Tuning a helical minibinder against a pentapeptide repeat protein

The target was a pentapeptide repeat-containing protein from Streptomyces, possibly a single domain of it.

Target sequence: MPTDPRAAAALRAWADGTDTYLDVVRLDLSATDLSGADIALGLLCEADLRRARLIDTDLYRAHLEGAALDEADLTGATHDTASPARTWRPGSPTGERTSRP

Starting binder, 81 residues: GKSILEEFLEMYEKRKREAEELKKSGASEEEVKEFLKKHQNHYVKIMKLAEGESEETKDFMWNKHSEVLKIALEISREIRQ

The two are predicted to dock like this:
Amino acid sequence: MPTDPRAAAALRAWADGTDTYLDVVRLDLSATDLSGADIALGLLCEADLRRARLIDTDLYRAHLEGAALDEADLTGATHDTASPARTWRPGSPTGERTSRP
Amino acid sequence: GKSILEEFLEMYEKRKREAEELKKSGASEEEVKEFLKKHQNHYVKIMKLAEGESEETKDFMWNKHSEVLKIALEISREIRQ
Repeated sequence: MPTDPRAAAALRAWADGTDTYLDVVRLDLSATDLSGADIALGLLCEADLRRARLIDTDLYRAHLEGAALDEADLTGATHDTASPARTWRPGSPTGERTSRP
Repeated sequence: GKSILEEFLEMYEKRKREAEELKKSGASEEEVKEFLKKHQNHYVKIMKLAEGESEETKDFMWNKHSEVLKIALEISREIRQ
């Protein structure tokens, strides 16, 4: 969990199903582990994600404009930016790497 | 009934006008935050209903939604000038 109480509350509201998408606009998620998370359609504009772990995170159609990603680990993440991680179409609604692109 | 794309376009046009008015009026950061929440909530509802739409249609919606988000986020930058 992030140390910023507002960021922790946002993650909890999303994880509990209170919010149907992750909303962390301008929140401090630095060094937070979101690996494997399904945060498709999330609103992460201008969030601080420096040193965050986003390994195998589903960021499909999320909005990350202005987010700080210095030293973040995006290994295996899916996102709309021009990611070479998918040699197939990045917009695919796909499943897992083995059956997910 | 309206199609999902028609419903999205009505939301988009309304929210774009609202964002431009916030920019012209010099909205506070709190007003911008409330706008972003309202816009995102509506967009997510539409996108969940649009799961059966083509990827091309969903890409179009994503890009237009991003356009409105950019307008709102720029307001905060101008306030700091």

The site lay in the target's loops. It offered aromatic and greasy surfaces at Y21, L41, L43 and H63, positive charges at R26 and R61, and negative charges at D23, E46 and E65. The binder faced it with its second and third helices.

All structures and binding outcomes here came from computation, not experiment. Each round mutated the best design so far, called the reference, and was compared with it. Mutations always refer to the binder.

Round one combined M47F, K58R and S76Q. M47 grazed target L41 and R61, K58 had a backbone hydrogen bond with target R61, and S76 hydrogen-bonded to target R26. The trio was predicted to be tolerated, and the starting design remained the reference. The variant could not be placed reliably on the target, so the tie said little about these side chains.

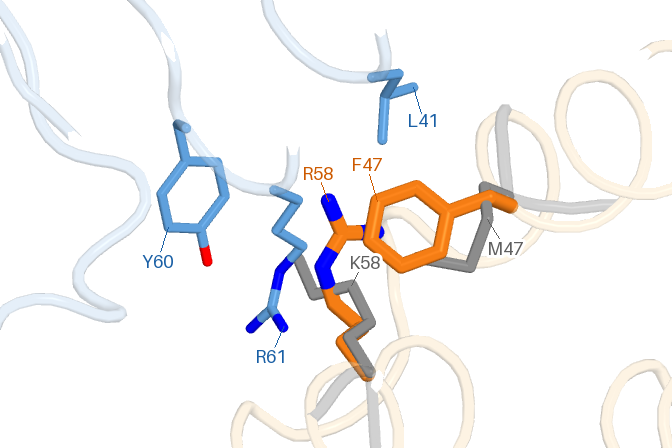
K58R and M47F near target L41, Y60 and R61, overlaid on the earlier pose, with old side chains gray, new ones orange and target residues blue. These views use one predicted model apiece and draw its polar contacts as dashes; the text follows the consensus of the predictions, so the two can differ.

Round two brought L36F, S66D and L69K. L36 brushed target V25 and L43, S66 brushed target H63 and E65, and L69 rested against target L43 and H63. The variant was a poorer predicted binder, with an uncertain pose. An acid beside target E65 or a charge on the greasy patch could each have been responsible.

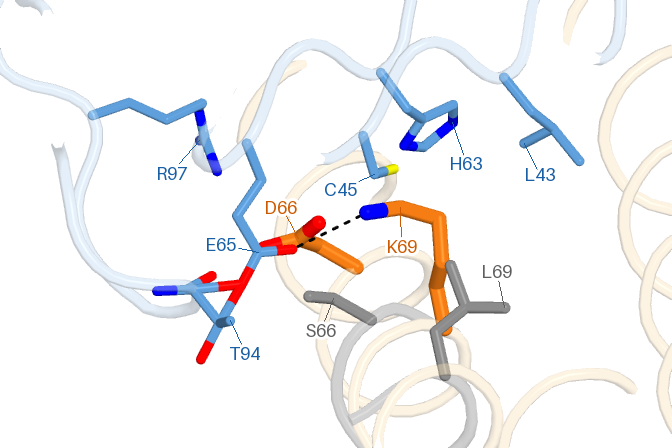
L69K and S66D with target L43, H63 and E65.

Round three tested K33D, at a lysine in the second helix with no stable target contact. This was predicted to boost binding greatly, and the variant became the reference. D33 formed a salt bridge with target R26, so likely repulsion had given way to attraction. Elsewhere, binder E55 gained a backbone hydrogen bond with target R61, while binder K70 lost its salt bridge to target E65.

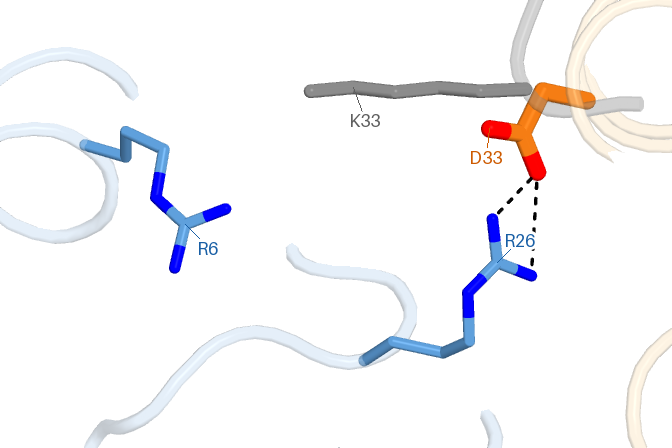
K33D with target R6 and R26.

In round four, L69Q, K70W and S76E changed the third helix. L69 lay on target L43 and H63, K70 lay against target E65, and S76 hydrogen-bonded to target R26. The set was predicted to be severely damaging, and no dependable pose emerged. Once again a polar residue had replaced L69, which may have spoiled its packing, though the other mutations shared the suspicion.

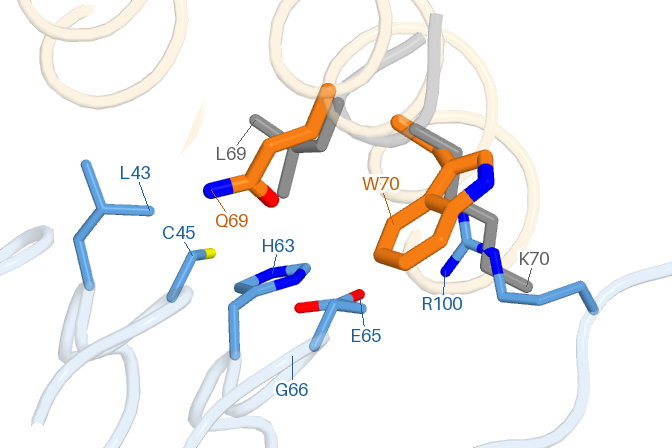
L69Q and K70W with target L43, H63 and E65.

Round five made W62L. The tryptophan packed against target R61, H63 and T87, and hydrogen-bonded to H63 and the backbone of target A62. Leucine was predicted to diminish binding sharply, leaving the pose unresolved. It probably lacked the broad, flat face that lets an aromatic ring lie against arginine and histidine.

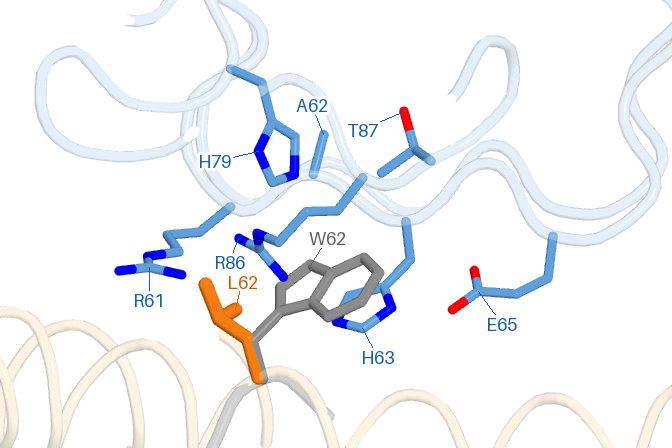
W62L, overlaid on the earlier pose, with target R61, A62 and H63.

Round six joined D33K, Q40Y and W62H. D33 paired with target R26, and W62 covered target R61 and H63. Q40 lay against target Y21 and L43 and hydrogen-bonded to the backbone of target L41. The result was a poorer predicted binder. Y40 kept that bond and packed more widely, but K33 lost the salt bridge, and H62 kept packing without tryptophan's hydrogen bonds. Undoing round three was a plausible cause, though not an isolated one.

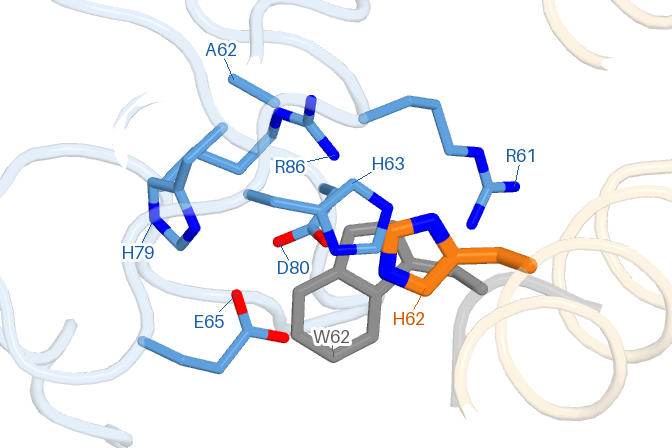
W62H with target R61, A62 and H63.

Round seven tried S66A, R77K and R80Q. S66 now hydrogen-bonded to target E65, and both arginines formed salt bridges with target E46, with R80 also near the like charge of target R26. The combination was predicted to be damaging. A66 could not make the hydrogen bond, and neither K77 nor Q80 held a contact, suggesting that these polar links to the target's acids were useful.

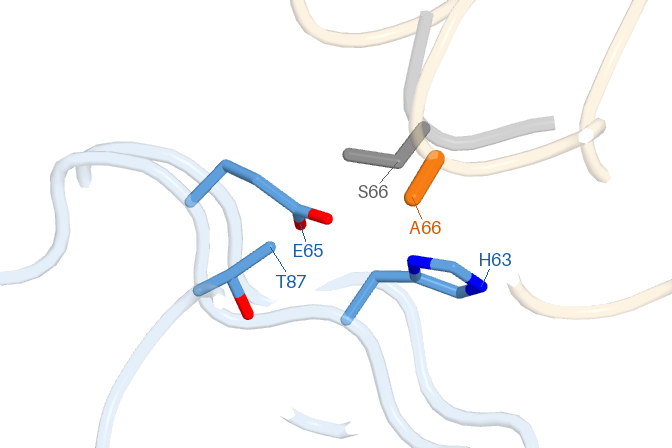
S66A with target H63, E65 and T87.

Round eight paired W62L with L73R. W62 sat on target R61 and H63, and L73 on target C45 and E46. This was a far poorer predicted binder, with no trustworthy pose. W62L had done similar harm alone, so the arginine's own effect remained unknown.

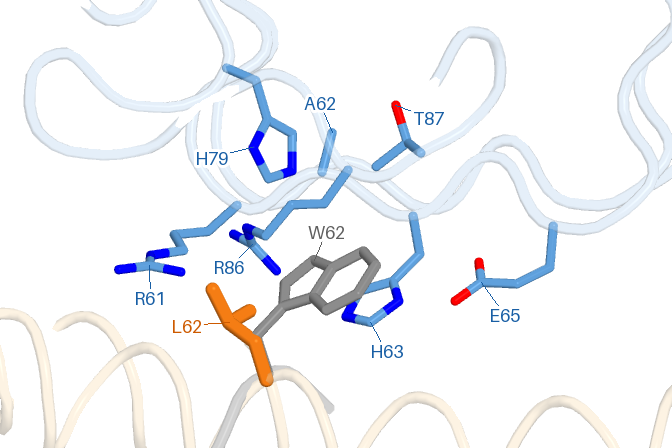
W62L, overlaid on the earlier pose, with target R61, H63 and T87.

Round nine introduced K37R, Q40F and S76A. K37 skimmed target Y21 and D23, Q40 packed on target Y21 and L43 while bonding to the L41 backbone, and S76 bonded to target R26. Together they were predicted to diminish binding greatly. The pose was uncertain, but crowding at position 40 or the missing serine hydroxyl could have contributed.

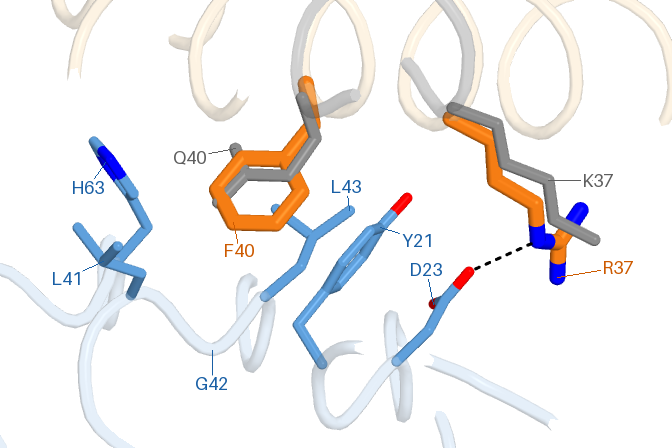
Q40F and K37R with target Y21, D23, L41 and L43.

Round ten made K37V alone, at the lysine lying loosely by target Y21 and D23. It was predicted to be damaging. Valine touched the same residues just as lightly, so contacts did not explain the loss, although a positive charge near target D23 may have helped from a distance.

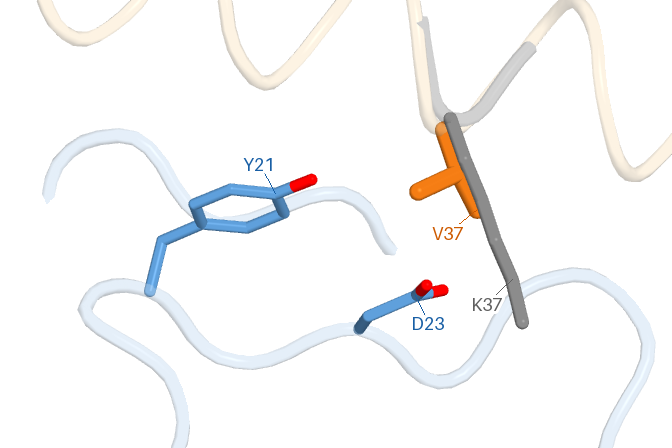
K37V with target Y21 and D23.

Round eleven tested K58L, where the lysine now hydrogen-bonded to target Y60. The variant was a poorer predicted binder. Leucine only grazed target Y60 and R61, binder Y43 lost its hold on target H63, and binder E55 lost its backbone bond with target R61. These losses may have weakened that end of the interface.

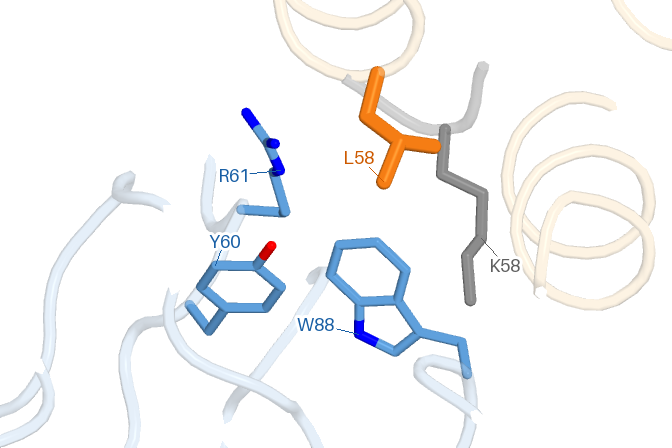
K58L with target Y60, R61 and W88.

Round twelve combined Q40H, against target Y21, L41 and L43, with W62F, where tryptophan packed and hydrogen-bonded around target R61 and H63. The pair was predicted to be advantageous and was carried into a new reference. H40 preserved glutamine's packing and backbone bond, F62 lay on target R61 and H63, and binder K37 gained a salt bridge with target D23. Neither mutation could take sole credit, but tryptophan's hydrogen bonds appeared dispensable here. A sizeable aromatic face seemed to matter more.

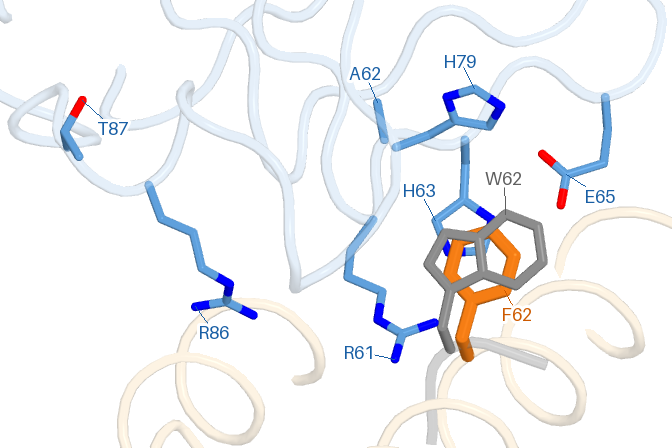
W62F with target R61, A62 and H63.

Round thirteen brought K48Y, S66R and R80F. K48 lay against target L41, S66 bonded to target E65, and R80 paired with target E46. The variant was a much poorer predicted binder and could not be placed with confidence. Added bulk or the loss of polar partners might have explained it.

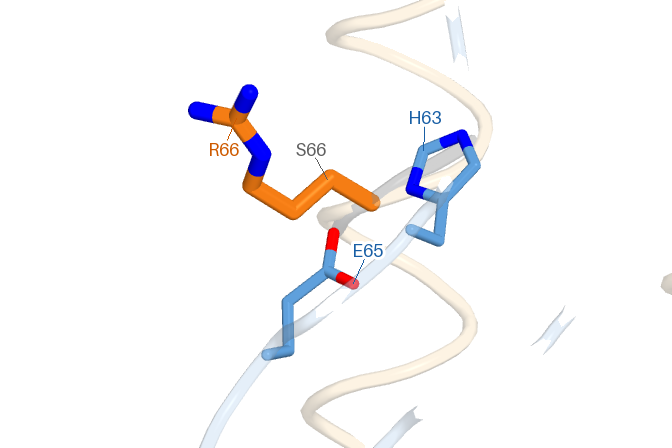
S66R, overlaid on the earlier pose, with target H63 and E65.

Round fourteen made A19L, K58L and M61I. K58 hydrogen-bonded to target Y60, while A19, in the first helix, and M61 had no lasting target contact. The set was predicted to boost binding, and all three mutations entered the reference. L19 and I61 stayed off the target and L58 hardly touched it, but binder Y43 gained packing on target L41 and a bond to the R61 backbone. Since K58L alone had been unfavorable earlier, its context seemed to matter, perhaps through altered packing within the binder.

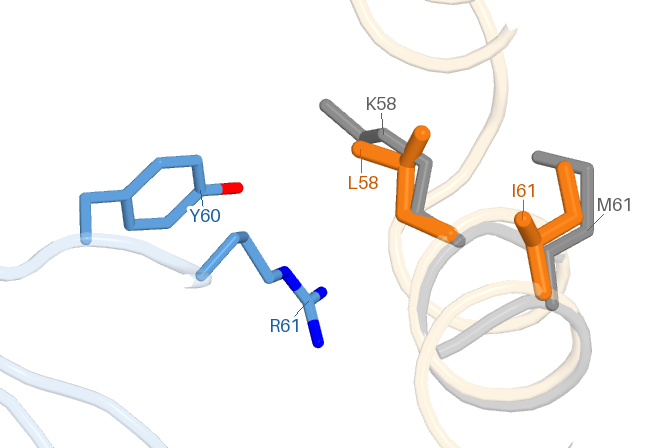
K58L and M61I with target Y60 and R61.

Round fifteen tried E29S, at a glutamate that just reached target R26. It was predicted to be tolerated, and the reference stood. Serine made no stable contact, so that glancing interaction probably contributed little.

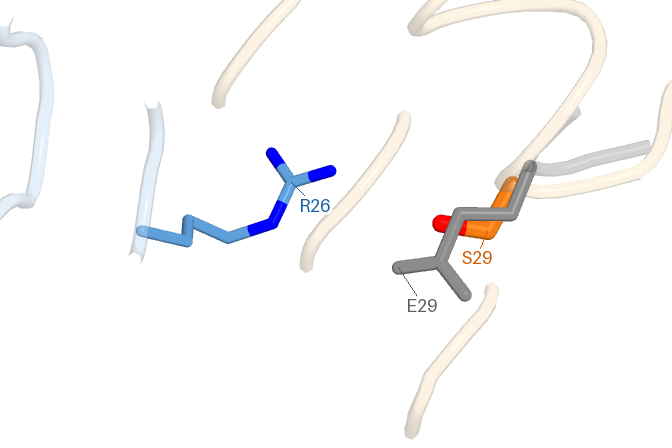
E29S with target R26.

Round sixteen paired L36M with H42Q. L36 brushed target R26 and L43, and H42 had no regular target partner. Predicted binding was about unchanged, and neither mutation was kept. M36 packed against target V25 and C45 while Q42 stayed clear, so added contact did not guarantee a gain.

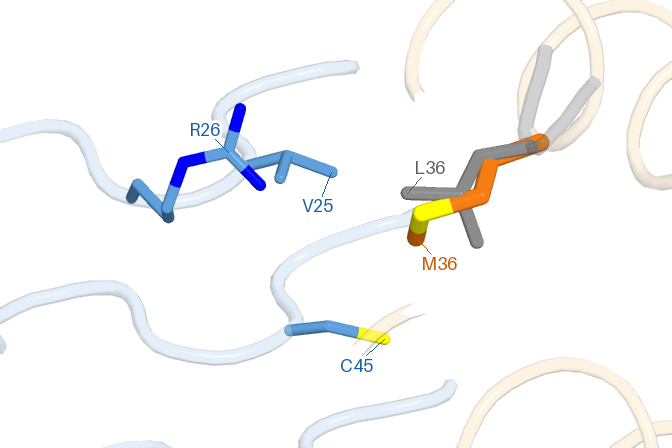
L36M with target V25, R26 and C45.

Round seventeen tested L58M, at the fringe of target Y60 and R61. The swap was predicted to be neutral and was not adopted. Methionine made the same faint contacts, as might be expected of a similar greasy residue at the edge.

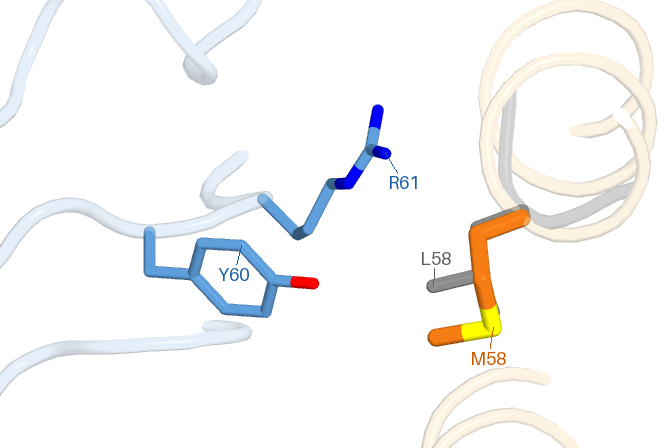
L58M with target Y60 and R61.

Round eighteen combined L36M, at the leucine skimming target R26 and L43, with K70D, at the lysine lying against target E65. The pair was predicted to be tolerated, leaving the reference in place. M36 reached target C45. D70 sat near the like charge of target E65 but formed a salt bridge with target R86, effects that may have cancelled.

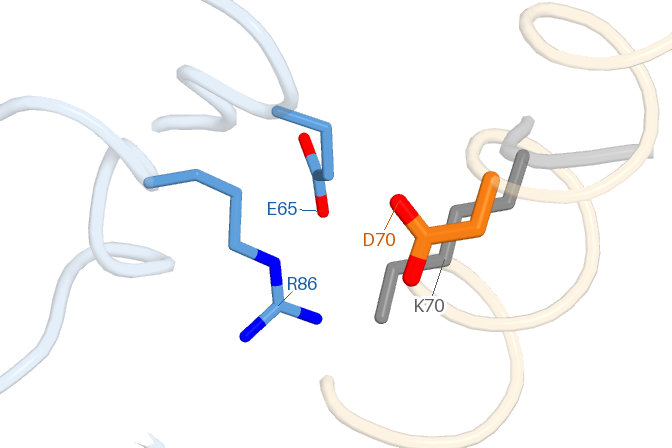
K70D with target E65 and R86.

The best design was therefore the one from round fourteen, carrying A19L, K33D, Q40H, K58L, M61I and W62F. It was a far better predicted binder than the start, with a confidently modelled interface.

Final sequence: GKSILEEFLEMYEKRKRELEELKKSGASEEEVDEFLKKHHNHYVKIMKLAEGESEETLDFIFNKHSEVLKIALEISREIRQ

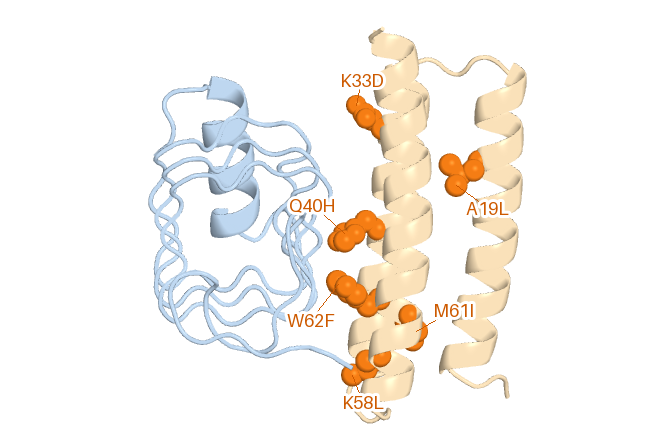
The final complex, with the target pale blue, the binder pale orange and side chains that differ from the start as orange spheres.

The predictions favored a packed center surrounded by complementary charges. The clearest preferences were an acid at binder position 33, facing target R26, and phenylalanine or tryptophan at 62, against target R61 and H63. Binder H40, N41, Y43, V44, M47 and L69 covered the target's Y21, L41, L43 and H63 surface, with a compact hydrogen-bonding side chain suiting position 40, while binder L73 lay on target C45 and E46. Around them, binder K37 met target D23, binder E55 and D59 met target R61, binder S66 bonded to target E65, and binder R77 and R80 met target E46.

The predictions argued against lysine at 33, valine at 37 and leucine at 62. More tentatively, because these came only in combinations, they disfavored polar residues at 69, tyrosine or phenylalanine at 40, and replacing S66 or the arginines facing target E46.